User: I have a nanobody designed against ribosome-binding factor A from Ureaplasma.

Target sequence: MANEVRVARLESLIKDVINNALANEINDKIAKLARVTAVRLSNDLSVAKIFLDAHKRESMLKVLENVNKVSGLLRSKLAAEWTSYKVPELRFVIDETIDYANHIDELFKKIKQQEN

Starting nanobody: EVQLVESGGGVVQPGGSLRLSCAASGFILGLYDMSWVRQAPGKGPEWVSSIRLSDGNTLYADSVKGRFTISRDNSKNTLYLQMNSLRPEDTALYYCARDSGYGFDPRDISGFDHSSQGTLVTVSS

Predicted starting complex, target first:
């Protein structure tokens, strides 16, 4: 188990490394359209969820496909800077922040509902 | 409007097969981790299988591994569960669910933000 400060530091490291790799270190033009907006690292440090956004939402399926094709390379870039026992498995997901924010706005405007 | 509508349930003899479908609308299914869950009469929900967005890998509960196959068809925005070698203990209400993306354990049903209503699968002679 890692404490919150260590996890947050590692999440920031992962975000910086993966963003730099996507921008500067891979050849895939479609994967380069992605940017990392957030990282959630599991408490045992075994899995990192990498939240992605791209300029155009309609292209996200293709972008995610191409990011997944280079995930091994991205993990290798992380391994070069990783100081803990084991490099986490990278799992790429979409960033739903805008959709979640709109849902919260609707909730405040209408009737109280469950929150997630 | 996010909706998941499942179909393909029914009555089948032991050893038989069924293919469940789950049609998604209001979102692009291929952008999410997706799961199948079942609930036997008088029991709590049991995670069955997931297909992960990040690598397309499939995950199965031990009780169904080797017999069930999860898949998706992004052109039809549809999730599938092929169920072979069915046993009486597979009798349950089966539903599909979309993972919110915030959890790390696909078996944790609290991490699902939308689910279908369910289709009954009955395995009996």
């Amino acid at each position: 188990m890692a404490n919150e400060v260590r996890v947050a530091r590692l999440e920031s490291l992962i975000k910086d490394v993966i963003n730099n790799a996507l921008a500067n270190e891979i050849n895939d033009k479609i994967a380069k359209l992605a940017r990392v907006t957030a990282v959630r690292l599991s408490n045992d440090l075994s899995v990192a969820k990498i939240f992605l956004d791209a300029h155009k939402r309609e292209s996200m399926l293709k972008v995610l496909e191409n990011v997944n094709k280079v995930s091994g390379l991205l993990r290798s870039k992380l391994a070069a800077e990783w100081t803990s026992y084991k490099v986490p498995e990278l799992r790429f997901v979409i960033d739903e922040t805008i959709d979640y924010a709109n849902h919260i706005d609707e909730l405040f405007k209408k009737i109280k509902q469950q929150e997630n | 409007e996010v909706q998941l509508v499942e179909s393909g349930g029914g009555v089948v003899q032991p050893g038989g097969s069924l293919r469940l479908s789950c049609a998604a609308s209001g979102f692009i299914l291929g952008l999410y981790d997706m799961s199948w869950v079942r609930q036997a009469p008088g029991k709590g929900p049991e995670w069955v299988s997931s297909i992960r967005l990040s690598d397309g890998n499939t995950l199965y509960a031990d009780s169904v591994k080797g017999r069930f196959t999860i898949s998706r068809d992004n052109s039809k925005n549809t999730l599938y569960l092929q169920m072979n070698s069915l046993r009486p203990e597979d009798t349950a209400l089966y539903y599909c669910a979309r993972d919110s993306g915030y959890g790390f354990d696909p078996r944790d049903i609290s991490g699902f933000d939308h689910s279908s209503q369910g289709t009954l699968v009955t395995v009996s002679s």

How does it sit on the target?

Model: It has no reliably predicted position, so its contacts cannot be assigned. All structures and binding outcomes here come from computation, not measurement. Residues are numbered sequentially along each chain, without an antibody numbering scheme.

User: What does Phe104Asn do to the nanobody?

Model: The partners of Phe104 are uncertain, but predicted affinity is lower with the substitution. This candidate also lacks a dependable pose, so no contact explains the loss.

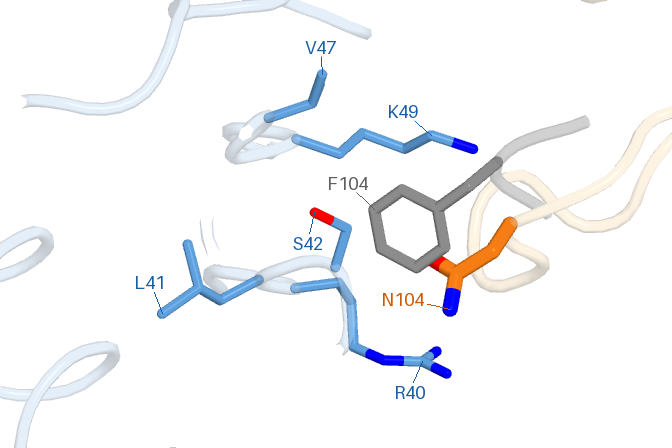
Phe104Asn near target Arg40, Val47 and Lys49, with the old side chain gray, the new one orange and target residues blue. These views use one predicted model apiece and draw its polar contacts as dashes; a bond that most other predictions lack is treated as absent in the text.

User: And Ile28Val/Leu31Trp/Asp55Ser?

Model: None of the three original residues has trustworthy contacts. Computed binding goes down relative to the start. Placement remains uncertain, and the effects of the three substitutions cannot be separated.

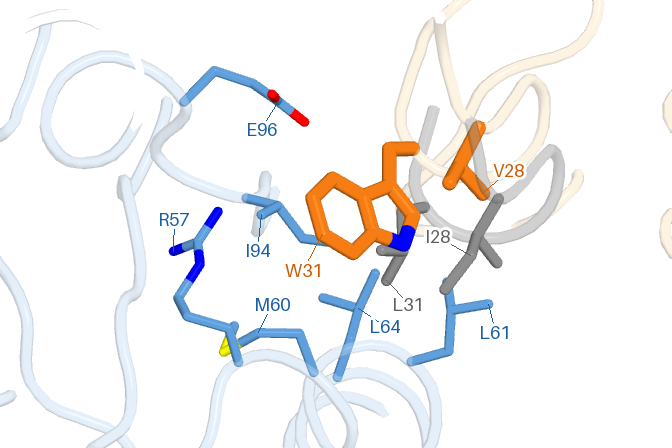
Leu31Trp and Ile28Val with target Met60, Leu61, Leu64 and Ile94.

User: What about Gly103Ser?

Model: What Gly103 touches is likewise unknown, and predicted affinity is about the same. A small polar side chain seems tolerated, though the pose is still unresolved. The start remains the parent sequence, on which candidates are built and against which they are compared.

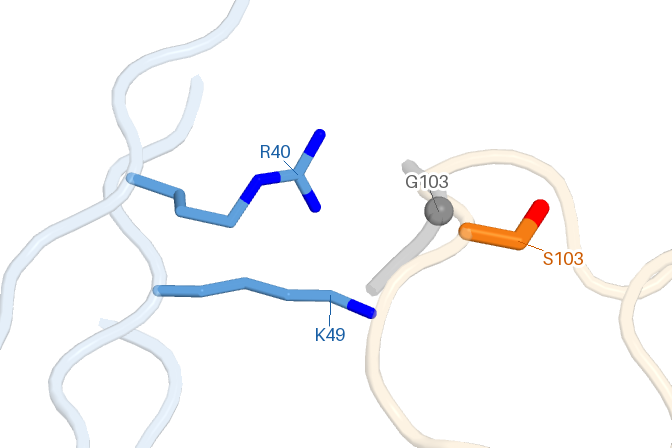
Gly103Ser beside target Arg40 and Lys49.

User: How does Ser54Ile fare?

Model: It replaces a small polar residue, with no assignable partners, by a branched hydrophobic one. That is expected to hurt binding. Neither version has a settled position, so the cause is unclear.

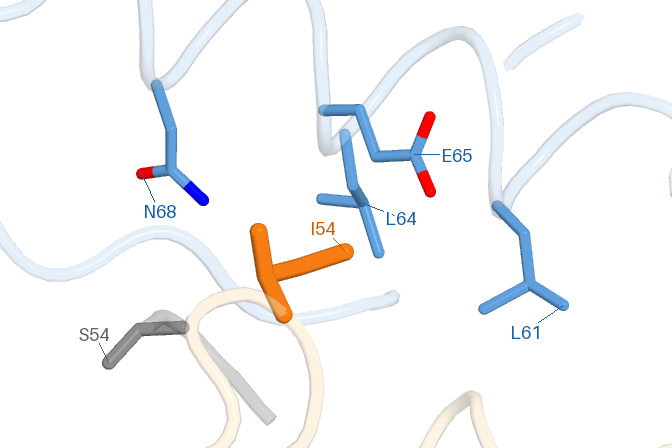
Ser54Ile near target Leu61, Leu64, Glu65 and Asn68, with the old binder laid onto the new pose.

User: What happens with Leu53Asn?

Model: Leu53 cannot be placed against the target with any certainty. With asparagine, predicted affinity is higher, and this candidate becomes the parent sequence. It has a credible pose, in which Asn53 rests against target Leu64 and hydrogen-bonds to the backbone of target Phe92. A leucine side chain cannot make that bond, which may help fix the nanobody's orientation.

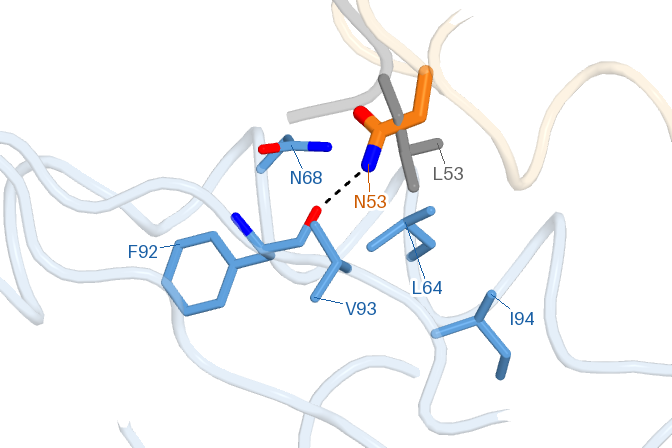
Leu53Asn among target Leu64, Asn68 and Phe92.

User: From that parent sequence, what does Phe104Leu do?

Model: The Phe104 ring lies against target Arg40, Leu41, Ser42, Val47 and Lys49. Computed binding goes down sharply with leucine, and the pose becomes unreliable. Hydrophobicity alone seems insufficient here. A broad, flat ring can probably cover this part of the sheet, including the carbon stems of arginine and lysine, better than a smaller branched side chain.

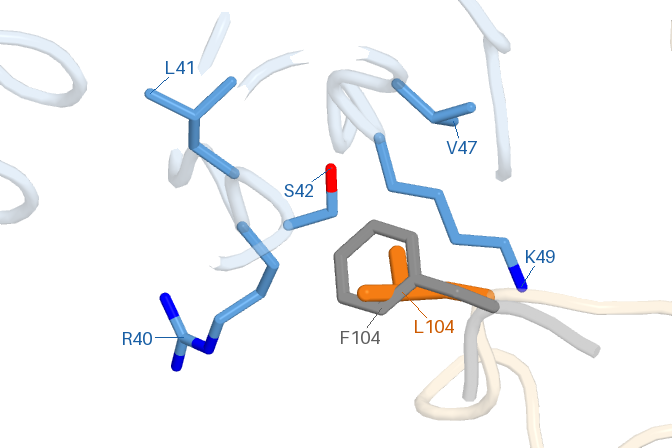
Phe104Leu with target Arg40, Leu41, Ser42, Val47 and Lys49.

User: How about Leu31Tyr/Asn53Met/Ser54His?

Model: Leu31 nestles among target Met60, Leu61, Leu64 and Ile94, and Asn53 engages target Leu64 and Phe92. Ser54 touches target Leu64 and Glu65 and hydrogen-bonds to target Asn68. Predicted affinity is far lower for this candidate, which has no clear placement. Losing the asparagine's hydrogen bond or crowding the helix with larger side chains could contribute, but no single substitution can be blamed.

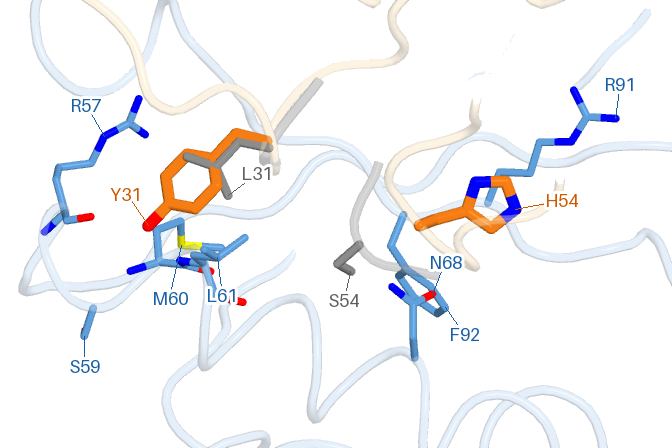
Leu31Tyr and Ser54His near target Met60, Leu61 and Asn68, with the variant laid onto the earlier design's pose.

User: What does Gly101Val change?

Model: Gly101 makes only a backbone hydrogen bond to target Lys49. Computed binding goes up, and valine joins the parent sequence. Val101 keeps the bond and adds packing against target Phe51 and Val93. Covering this hydrophobic patch apparently outweighs two losses elsewhere: the contact of binder Asn53 with target Leu64, and the backbone hydrogen bond from binder Tyr102 to target Arg40.

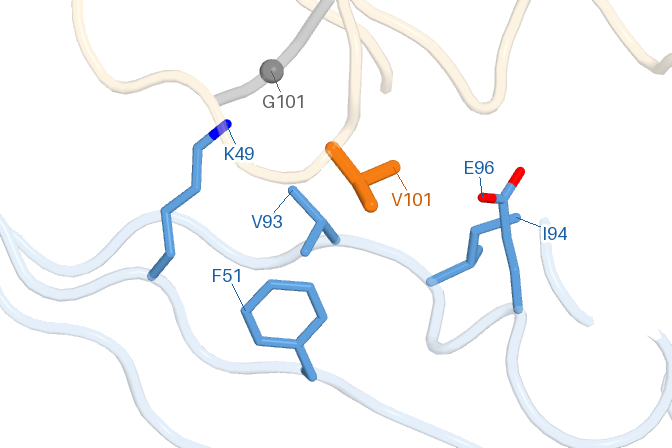
Gly101Val beside target Lys49, Phe51 and Val93.

User: And next door, Tyr102Phe?

Model: Tyr102 leans on target Arg40 and Phe51. Removing its hydroxyl leaves predicted affinity essentially unchanged, and the parent sequence keeps tyrosine. Phe102 still meets target Phe51 but no longer Arg40, and binder Arg52 stops packing against target Arg91. The ring probably matters more than the hydroxyl.

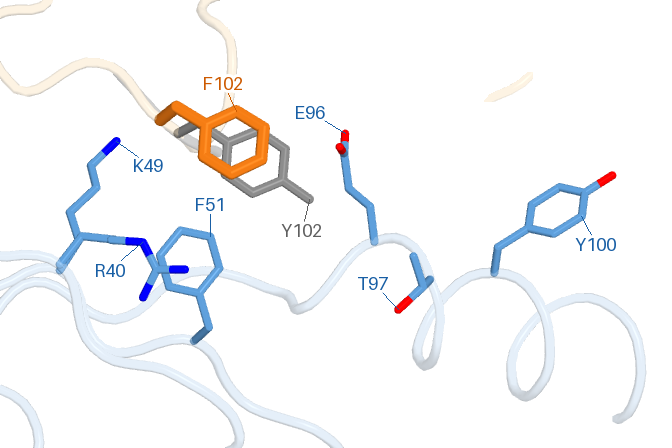
Tyr102Phe near target Arg40, Lys49 and Phe51.

User: What is the effect of Tyr32His?

Model: Tyr32 sits against target Ile94 and Glu96 and hydrogen-bonds to that glutamate. The substitution is expected to hurt binding. His32 retains a hydrogen bond to target Glu96 but loses the packing, which suggests that the larger ring contributes something the polar link cannot supply alone.

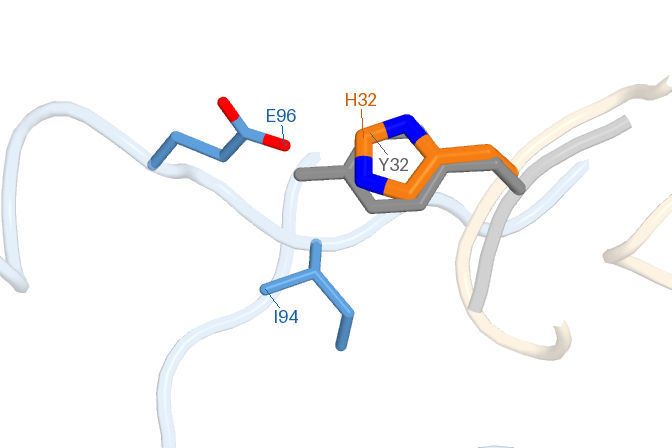
Tyr32His with target Ile94 and Glu96.

User: How does Val101Arg compare?

Model: Val101 covers target Phe51 and Val93, with its backbone bonded to target Lys49. Predicted affinity is much lower with arginine, and the nanobody can no longer be placed with confidence. A long, charged side chain probably suits this hydrophobic patch poorly, especially beside the positive target Lys49.

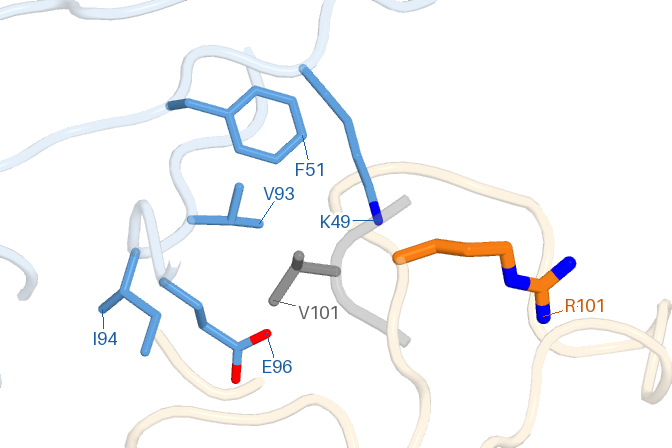
Val101Arg near target Lys49, Phe51 and Val93, with the variant laid onto the earlier design's pose.

User: What about Val101Gly/Tyr102Gly/Gly103Ser?

Model: Between them, Val101 and Tyr102 contact target Arg40, Phe51 and Val93, while the backbones of Val101 and Gly103 bond to target Lys49. Computed binding goes down steeply, and the pose shifts. Both backbone bonds survive, but the packing at binder positions 101 and 102 disappears, with Gly102 only grazing target Lys49. Those bonds seem insufficient without side chains covering the sheet, and the new glycines may also loosen the loop.

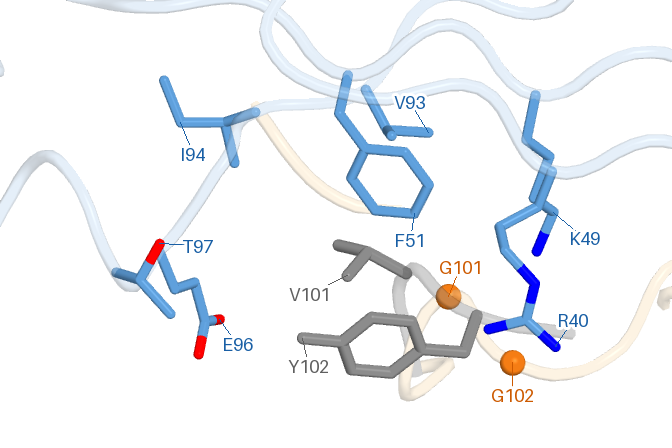
Val101Gly and Tyr102Gly with target Arg40, Lys49, Phe51 and Val93.

User: What comes of Gly30Leu?

Model: Gly30 just brushes target Leu61. Predicted affinity is lower with leucine, even though Leu30 now packs against that residue. The contacts do not explain this result, but it shows that added hydrophobic contact need not improve a design.

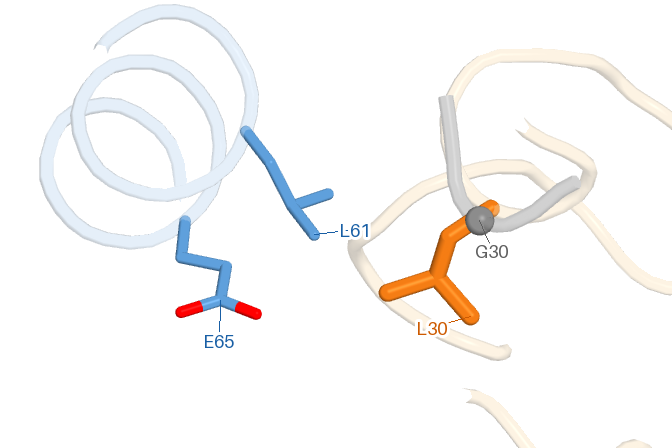
Gly30Leu beside target Leu61 and Glu65.

User: And Tyr32Lys/Arg52Lys/Phe104Ile?

Model: Tyr32 engages target Ile94 and Glu96. Arg52 forms a salt bridge with target Glu89 and lies against target Arg91 despite their like charges. Phe104 covers its patch around target Val47 and makes a backbone hydrogen bond to target Arg91. Together the substitutions are expected to hurt binding greatly, and no dependable pose remains. Removing two aromatic rings is a plausible cause, though the individual effects are unresolved.

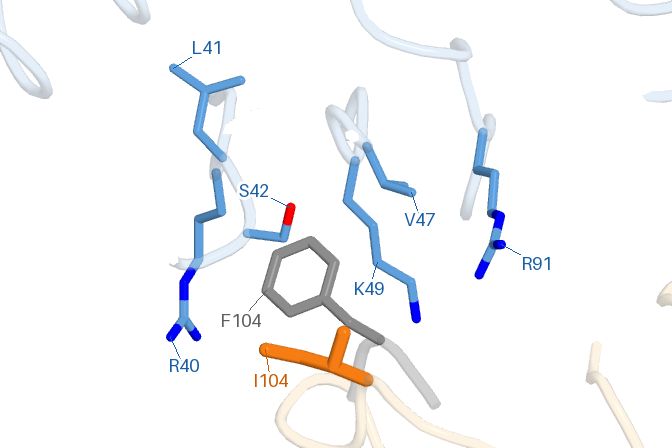
Phe104Ile near target Arg40, Val47, Lys49 and Arg91, with the variant laid onto the earlier design's pose.

User: How does Tyr32Ala/Val101Lys/Phe104Tyr do?

Model: These residues cover the patches around target Ile94, Phe51 and Val47, respectively. Computed binding goes far down, and the new contacts are too uncertain to describe. The loss fits the earlier results for a smaller residue at binder position 32 and a positive charge at 101. It does not tell us whether Phe104Tyr would be tolerated alone.

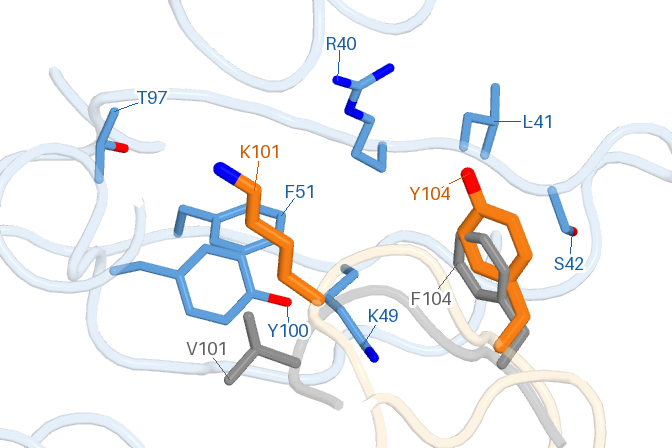
Phe104Tyr and Val101Lys with target Arg40, Leu41, Ser42, Lys49 and Phe51.

User: What does Asp55Gly do?

Model: Asp55 makes only glancing contact with target Asn68. Predicted affinity is higher with glycine, so this candidate becomes the parent sequence. Gly55 is just as peripheral, but binder Asn53 regains its packing against target Leu64 and adds a hydrogen bond to target Asn68. The benefit may be indirect, with glycine's backbone freedom letting the loop seat Asn53 better.

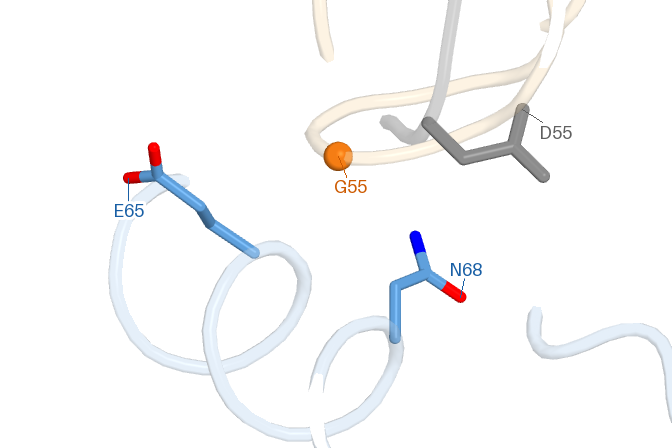
Asp55Gly near target Glu65 and Asn68.

User: What about Ser54Asp/Gly103Ser/Pro106Asn?

Model: In the parent sequence, Ser54 rests on target Glu65, the Gly103 backbone bonds to target Lys49, and Pro106 skims target Arg91. Computed binding goes up, and all three substitutions are kept. Asp54 lightly touches target Asn68, while Ser103 and Asn106 preserve their predecessors' contacts. Binder Asn53 trades its earlier hydrogen bond to target Asn68 for one through its backbone. These small changes do not clearly explain the gain, and no one substitution can take the credit.

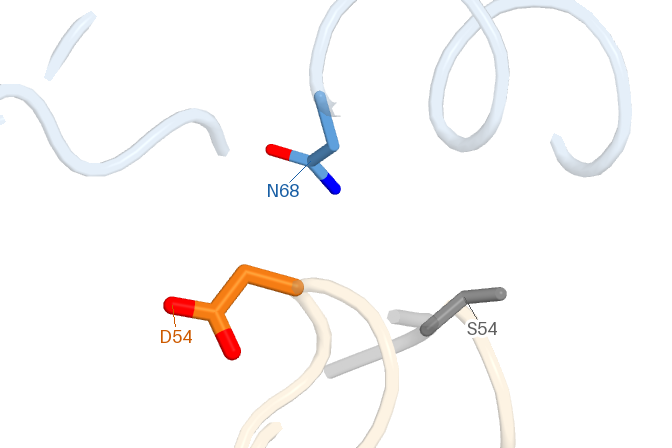
Ser54Asp beside target Asn68, with the old binder laid onto the new pose.

User: Which candidate ranks best overall?

Model: The one carrying Leu53Asn/Ser54Asp/Asp55Gly/Gly101Val/Gly103Ser/Pro106Asn. Its predicted affinity is far higher than the start's, and its interface is modelled with confidence.

Its sequence: EVQLVESGGGVVQPGGSLRLSCAASGFILGLYDMSWVRQAPGKGPEWVSSIRNDGGNTLYADSVKGRFTISRDNSKNTLYLQMNSLRPEDTALYYCARDSVYSFDNRDISGFDHSSQGTLVTVSS

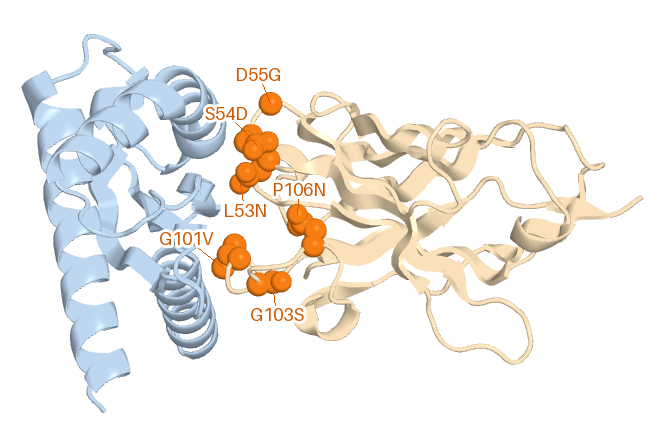
The whole final complex, with the target pale blue, the binder pale orange and side chains that differ from the start as orange spheres.

User: What does this target want from a binder?

Model: The predictions favor covering its sheet with well-fitted nonpolar side chains. That means phenylalanine at binder position 104, over target Arg40, Leu41, Ser42, Val47 and Lys49; a compact hydrophobic residue such as valine at 101, against target Phe51 and Val93; and an aromatic ring at 102. The same loop makes backbone hydrogen bonds to target Lys49 and Arg91.

Where the target's helix meets its sheet, they favor asparagine at binder position 53, bonded to target Phe92 and Asn68, with glycine nearby at 55. Tyrosine suits binder position 32, providing both packing and a hydrogen bond to target Glu96. The best candidate also sets Ile28 and Leu31 against the helix around target Leu61, and pairs Arg52 and Arg98 with target Glu89 and Glu96, though no candidate isolates their contributions.

The predictions argue against leucine or asparagine at binder position 104, positive charge at 101, histidine at 32, bulky hydrophobic residues at 30 or 54, and stripping the side chains from 101 and 102 together.